# Minibinder edits against a Granulicella mallensis condensation domain-containing protein

The binder covers an exposed strand near the target's C-terminus, the aromatic side chains beside it, an acidic rim, and a hydrophobic patch between a helix and a loop. The target is a condensation domain-containing protein from Granulicella mallensis, possibly a single domain of it. All structures and effects on binding here are computed predictions, plausible but unmeasured.

Target sequence: MQQSAEKSIWIGMAAVKPRPGSETLSGSVSGAFVNVLTWASDSFEFREKAKELMDYLALDLIGVEDEEPLSERQKTGDMEPDITQIALEMKDNLRSIRYTTFHTWTETNA

Starting design: MEIEVTRLDPEYVLVRVRDRGREYEFVLRLAAYERIRERIAAAPNPRELFRLLMRVGAPDPDASSNRFQ

Backbone model:
């Protein structure tokens, strides 16, 4: 079976940590989860673009989970409605990468 | 795994999750929290809980810094 090289909008959860000097996350934050949306043809391309985004933001990408085509995510009914608006805006630019709110964590000392 | 919910204001709640030495914070709209509160309580492990919270977490749709290229 051969997959088409056609792209669609994908969404996935990225886990990140701030690099020294990052302005995107506060210095007291140990890490964060954030949703990323980008045009991609598969998980590998999604993860590559997520990495490009995080490098631009001076964040270390430590994991990607639950990446899938947005059309599949929309079938479940759990999705925030504002994600649909973001996707509409992305239709005009196949190179766009979007991200949402950072949901942060801190380390309690071990 | 411990979960605390705090009302931030009339429209938002903060869900704090403590697990294995970390404290995670998720901001949800109150209506979204009320829609899923039983599923939060029933989550079998932190990974499933985070999947749920990330799917309904409050987005920032207007931030211009959310664009790359």
């Amino acid at each position: 079976m051969q997959q088409s090289a056609e792209k669609s909008i994908w969404i996935g959860m990225a886990a990140v940590k701030p690099r020294p000097g990052s302005e995107t996350l506060s210095g007291s934050v140990s890490g964060a989860f954030v949703n990323v949306l980008t045009w991609a043809s598969d998980s590998f391309e999604f993860r590559e673009k997520a990495k490009e985004l995080m490098d631009y933001l001076a964040l270390d990408l430590i994991g990607v989970e639950d990446e899938e085509p947005l059309s599949e995510r929309q079938k479940t009914g759990d999705m925030e409605p504002d994600i649909t608006q973001i996707a509409l805006e992305m239709k005009d630019n196949l190179r766009s990468i979007r991200y949402t709110t950072f949901h942060t964590w801190t380390e309690t000392n071990a | 795994m411990e979960i605390e919910v705090t009302r931030l204001d009339p429209e938002y709640v903060l869900v704090r999750v403590r697990d294995r030495g970390r404290e995670y914070e998720f901001v949800l709209r109150l209506a979204a929290y009320e829609r899923i509160r039983e599923r939060i309580a029933a989550a079998p492990n932190p990974r499933e809980l985070f999947r749920l919270l990330m799917r309904v977490g409050a987005p920032d749709p207007d931030a211009s810094s959310n664009r790359f290229q």

The 69-residue binder pairs its third strand with target T104 and T106. Its second helix lies against target F33 and presents arginines to the acidic rim, while its tail reaches the patch around target L53, Y56 and I97. Each design is made from the running best, initially the starting design, and compared with it.

## Design 1: Y24L

Y24L is predicted to impair binding severely. Binder Y24, in the third strand, rests against target F33 and W105. With leucine there, the binder cannot be placed reliably, so its new contacts are unknown. A shorter, branched side chain probably cannot cover the rings as tyrosine does.

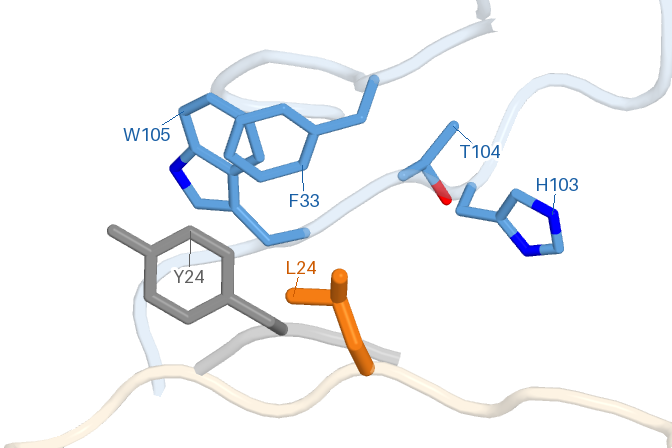
Y24L beside target F33, H103 and W105, with the old side chain gray, the new one orange and target residues blue. In every panel, a dashed line is a polar contact in that particular model; the text counts only contacts that most of the models share.

## Design 2: V56L+N66L

This pair is predicted to be strongly deleterious. Before the edits, binder V56 in the second helix touches target D78, and N66 in the tail hydrogen-bonds to the backbone of target Y99. A leucine side chain cannot make that bond, but no dependable complex emerges and neither edit can be singled out.

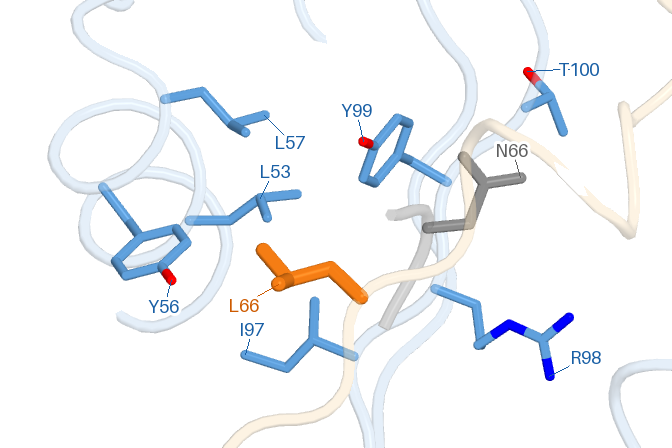
N66L with target Y56, I97, Y99 and T100.

## Design 3: R55F

R55F is predicted to impair binding greatly. Binder R55, in the second helix, forms a salt bridge with target E68 while lying against the like-charged target R73. The edited binder has no trustworthy placement. Losing the bridge may cost more than removing the repulsion gains.

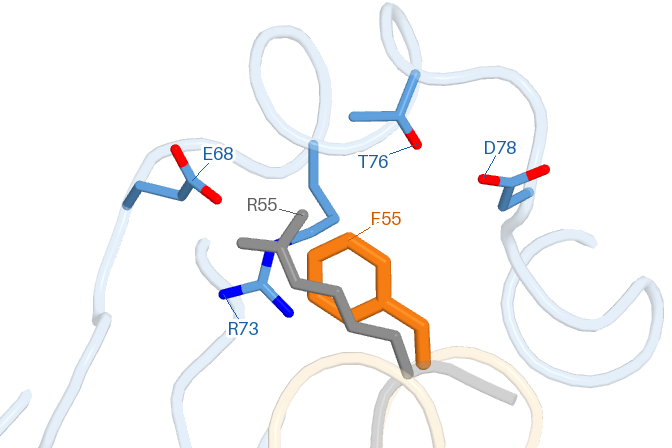
R55F among target E68, R73, T76 and D78.

## Design 4: G57A

G57A is predicted to improve binding and becomes the running best. Just after the second helix, glycine only grazes target E80 and H103, whereas alanine sits against H103. Binder V27 gains a backbone hydrogen bond to that histidine and binder R35 a salt bridge to target E80, although binder A58 loses its bond to target T101. The methyl group plausibly fills a small gap and steadies the loop.

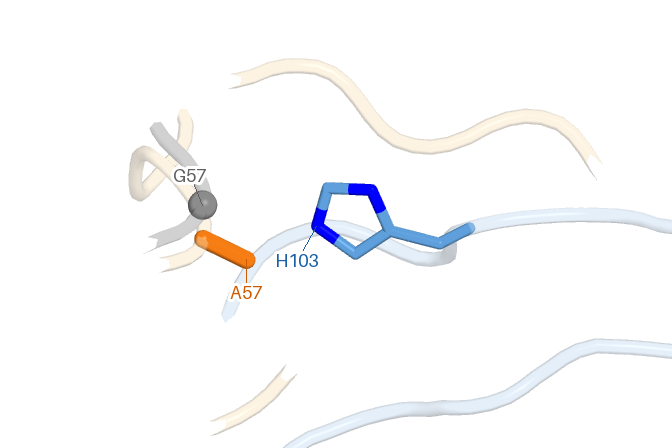
G57A next to target H103.

## Design 5: R22W+F26M

Together, these third-strand edits are predicted to be highly deleterious. Binder W22 still lies along target W105 and E107 but lacks arginine's salt bridge to E107. Binder M26 keeps target H103 and loses F33. Binder Y24 also leaves F33, and the strand's backbone bonds to target H103 and T104 disappear, suggesting that the pairing loosens.

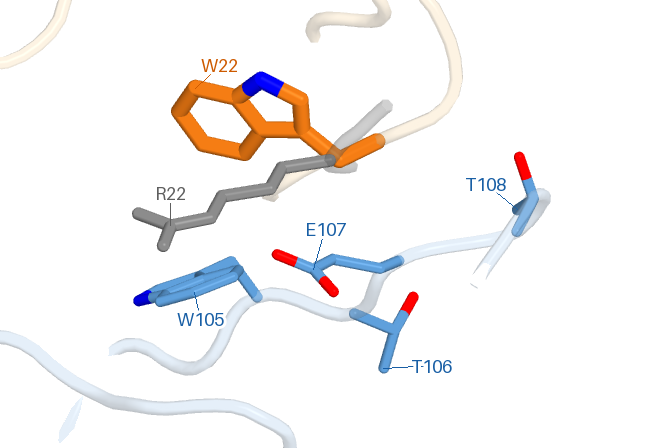
R22W alongside target W105, T106, E107 and T108.

## Design 6: R67E+F68Y

R67E+F68Y is predicted to be beneficial, and both tail edits join G57A in the running best. Binder R67 places a positive charge beside target R98; glutamate keeps the contact, removes the repulsion and hydrogen-bonds to target S96. Binder Y68 retains phenylalanine's seat among target E52, L53, Y56 and I97, along with the backbone pairing to I97, and adds a hydrogen bond to E52. Either edit, or both, could supply the gain.

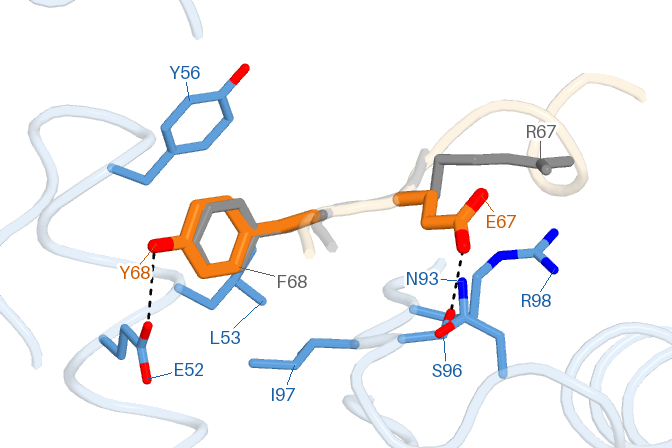
R67E+F68Y with target E52, L53, Y56, S96, I97 and R98.

## Design 7: Y24K+E67H

These edits are predicted to impair binding sharply. Binder K24 still reaches target F33 and W105, though with a flexible, charged chain in place of a ring. Nearby, binder E25 loses its pairing with target T104, and binder F26 leaves F33. In the tail, H67 stays against target R98 but drops the bond to S96. New bonds to target H103 and T101 apparently do not compensate.

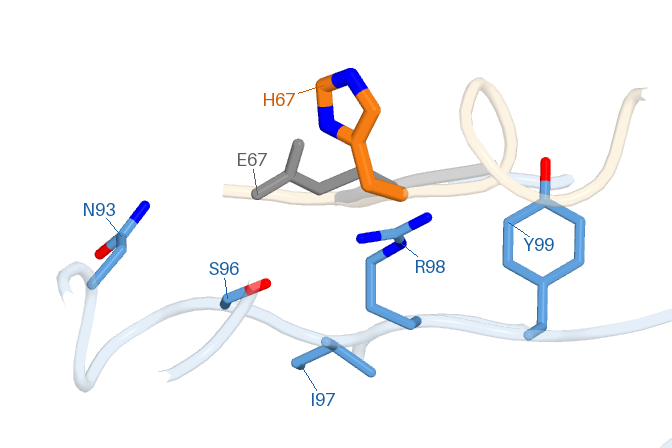
E67H near target N93, S96 and R98.

## Design 8: Y24S+N66K

Y24S+N66K is predicted to be severely deleterious. Serine is too small to cover target F33 and W105, and hardly reaches the target. Binder K66 preserves the main-chain bonds to target R98 and Y99 but loses those from the asparagine side chain to the backbone of target Y99 and T100. Both losses may contribute, despite new contacts from binder S65 to target I86 and R98.

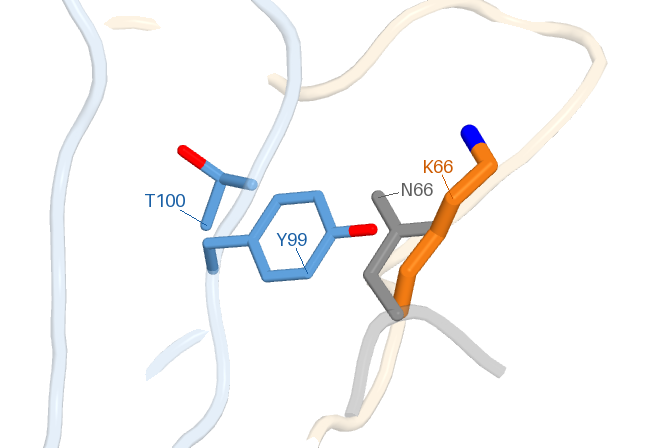
N66K beside target Y99 and T100.

## Design 9: Y24M+E25Q

This combination is predicted to impair binding. Binder M24 touches target F33, H103 and W105, yet Q25 exchanges the pairing with target T104 for a backbone bond to H103, and binder F26 loses target F33. Methionine may offer hydrophobic surface without holding the strand as tyrosine does, although its effect is not separated from that of E25Q.

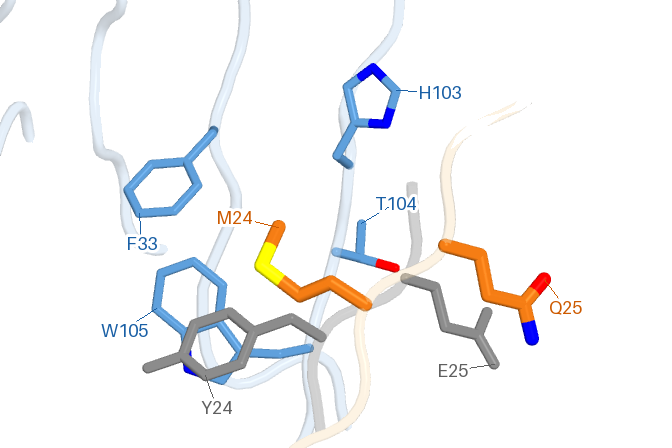
Y24M+E25Q with target F33, H103, T104 and W105.

## Design 10: R29E+R47K

R29E+R47K is predicted to be deleterious. Binder R29, in the third strand, forms salt bridges with target E80 and D82, whereas glutamate finds no lasting contact. In the second helix, K47 maintains the bridge to target E65. Reversing a charge that faces the acidic rim is the likelier cause, though it is not tested alone.

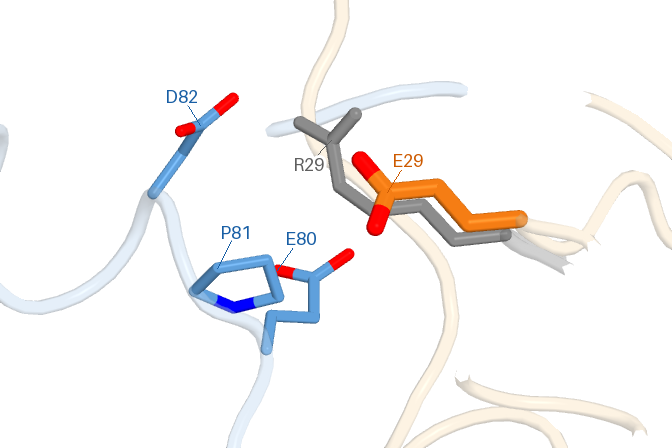
R29E near target E80, P81 and D82.

## Design 11: F26M

On its own, F26M is predicted to impair binding severely. Methionine remains against target H103 but gives up F33, and binder V27 loses its backbone bond to H103. The phenylalanine ring seems to span these target side chains in a way methionine cannot. This edit could suffice to explain design 5, leaving the effect of R22W unknown.

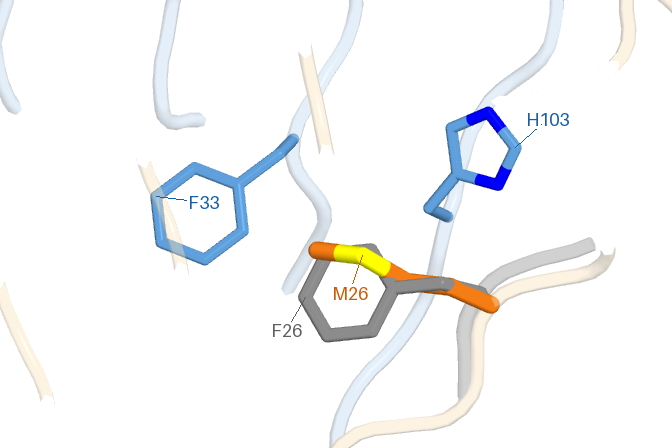
F26M with target F33 and H103.

## Design 12: V56G+Y68P

The pair V56G+Y68P is predicted to be strongly deleterious. Glycine gives up valine's contact with target D78 and may weaken the helix end. Binder P68 leaves the hydrophobic patch, and binder N66 loses hydrogen bonds to target R98 and Y99. Proline has neither an aromatic ring nor a backbone NH to offer target I97, which probably helps release the tail.

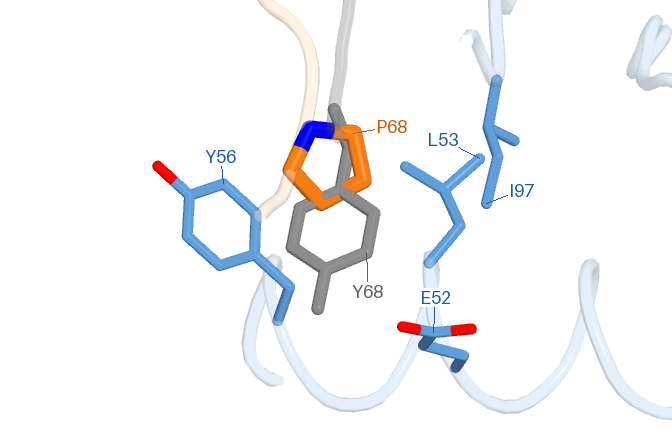
Y68P with target E52, L53, Y56 and I97.

## Design 13: V27A+E67Y

V27A+E67Y is predicted to impair binding. In the third strand, A27 loses the backbone bond to target H103. Binder Y67 abandons glutamate's contacts with target S96 and R98 and takes up those that Y68 makes in the running best, with target E52, L53, Y56 and I97. The tail appears to slip by one residue, filling the patch at the expense of binder N66's bonds to target R98 and Y99.

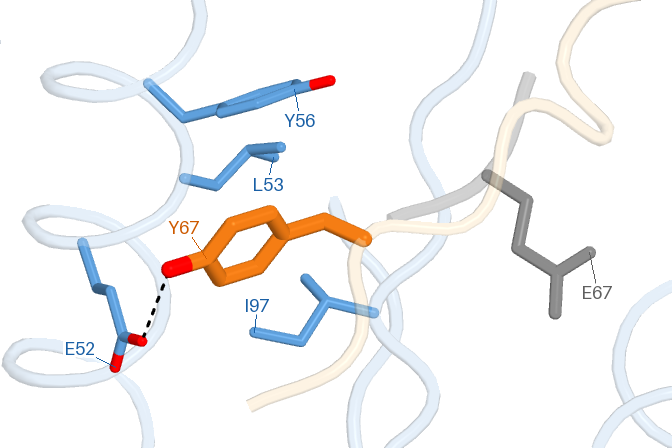
E67Y with target E52, L53, Y56 and I97, the old binder overlaid on the new pose.

## Design 14: E25R

E25R is predicted to be neutral and is not carried forward. Glutamate and arginine both pair with target T104 through the main chain, which probably explains why reversing the charge matters little at this strand position.

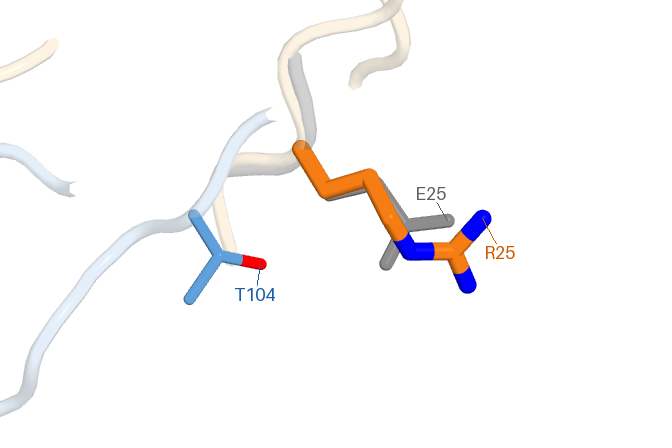
E25R opposite target T104.

## Design 15: N66H+E67D

These tail edits are predicted to be deleterious. Binder H66 leaves asparagine's bonds to target R98, Y99 and T100 and moves onto L53, Y56 and I97. Binder D67 bonds to target N93 instead of S96. The displaced binder Y68 loses its bonds to target E52 and I97 and touches target K49. Again the tail seems to adopt a less favorable register.

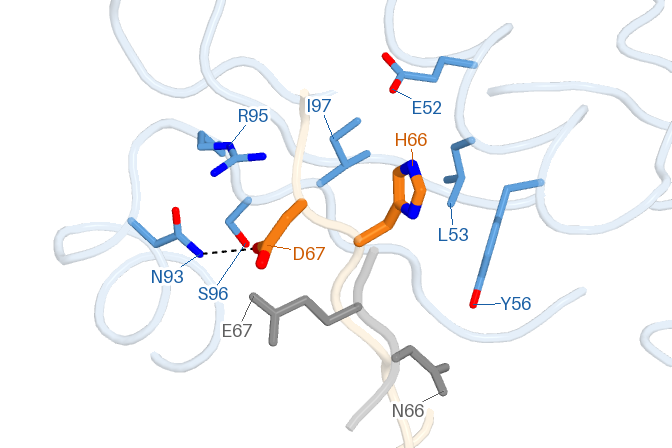
N66H+E67D with target L53, Y56, N93 and I97, the old binder overlaid on the new pose.

## Design 16: E23D+S64N

E23D+S64N is predicted to leave binding about the same, so the running best stands. Binder D23 keeps the backbone pairing with target T106. In the tail, S64 only brushes target R98, while N64 makes a backbone bond to it; binder N66 meanwhile loses its bond to target T100. These small changes may offset each other.

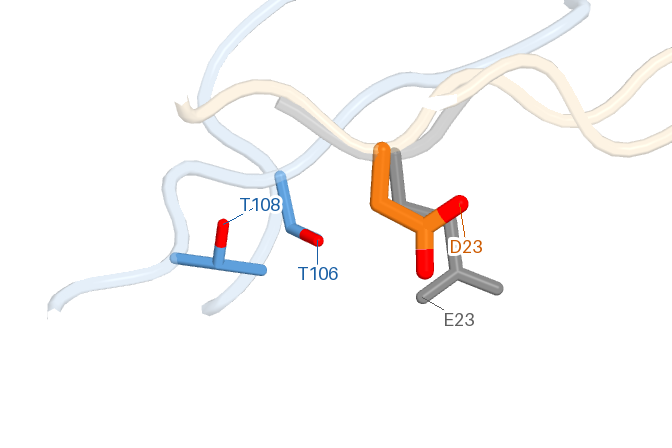
E23D beside target T106 and T108.

## Design 17: S64F+N66P

This pair is predicted to impair binding. Binder F64, like the serine before it, hardly meets the target, so its ring appears to add little. Binder P66 still touches target Y99 but makes none of asparagine's hydrogen bonds to R98, Y99 and T100. Proline's lack of donors and its constrained backbone are a plausible cause.

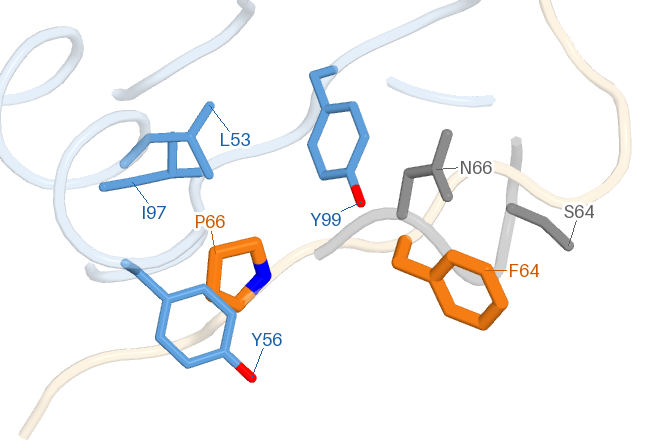
S64F+N66P with target L53, Y56, I97 and Y99, the old binder overlaid on the new pose.

## Design 18: F50R+Y68P

F50R+Y68P is predicted to be highly deleterious. In the second helix, R50 keeps the contact with target F33 but brings charge into an aromatic cluster, and binder F26 loses its own contact with F33. Of tyrosine's partners, binder P68 retains only target Y56. Both regions are disturbed, so the loss cannot be assigned to either edit.

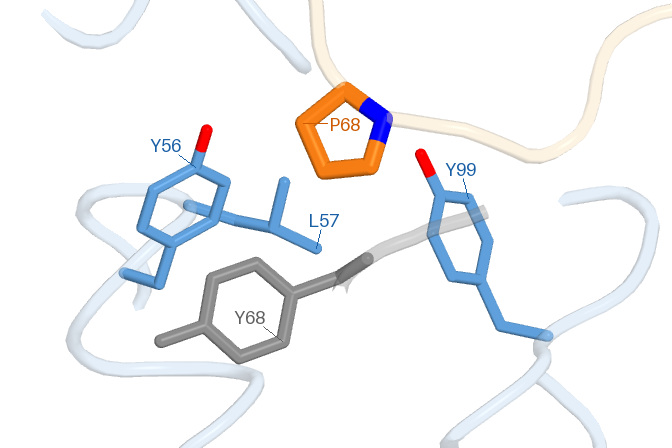
Y68P with target Y56, L57 and Y99, the old binder overlaid on the new pose.

## Final design: G57A+R67E+F68Y

The overall best is design 6, carrying G57A+R67E+F68Y. It is predicted to bind far better than the starting design, and its interface is modelled with confidence.

Final sequence: MEIEVTRLDPEYVLVRVRDRGREYEFVLRLAAYERIRERIAAAPNPRELFRLLMRVAAPDPDASSNEYQ

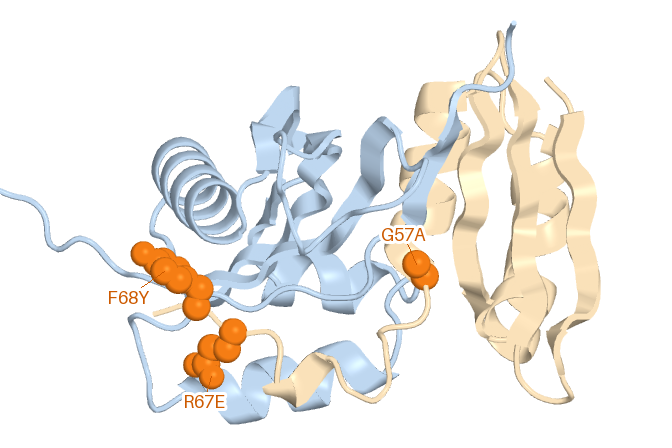
The final complex, with the target pale blue, the binder pale orange and the side chains changed by G57A+R67E+F68Y as orange spheres.

## What this target wants from a binder

The predictions favor a binder strand paired with target T104 and T106, with aromatic rings at binder positions 24 and 26 covering target F33, H103 and W105. Binder F50 and M54 complete this hydrophobic cluster, and alanine is preferred to glycine at 57. Binder positions 23 and 25 interact through the backbone and tolerate aspartate and arginine, respectively.

Toward the acidic rim, the predictions favor positive side chains, notably binder R55 and probably R29. In the tail, the favored combination is N66 bonding to the target backbone, E67 beside target S96 and R98, and Y68 filling the hydrophobic patch while bonding to target E52.

The predictions argue against non-aromatic replacements at binder positions 24 and 26, and against losing the salt bridge at 55. Paired edits suggest, less firmly, avoiding an acid at 29, a charge at 50, proline at 66 or 68, and rings at 66 or 67 that compete for the patch and shift the tail.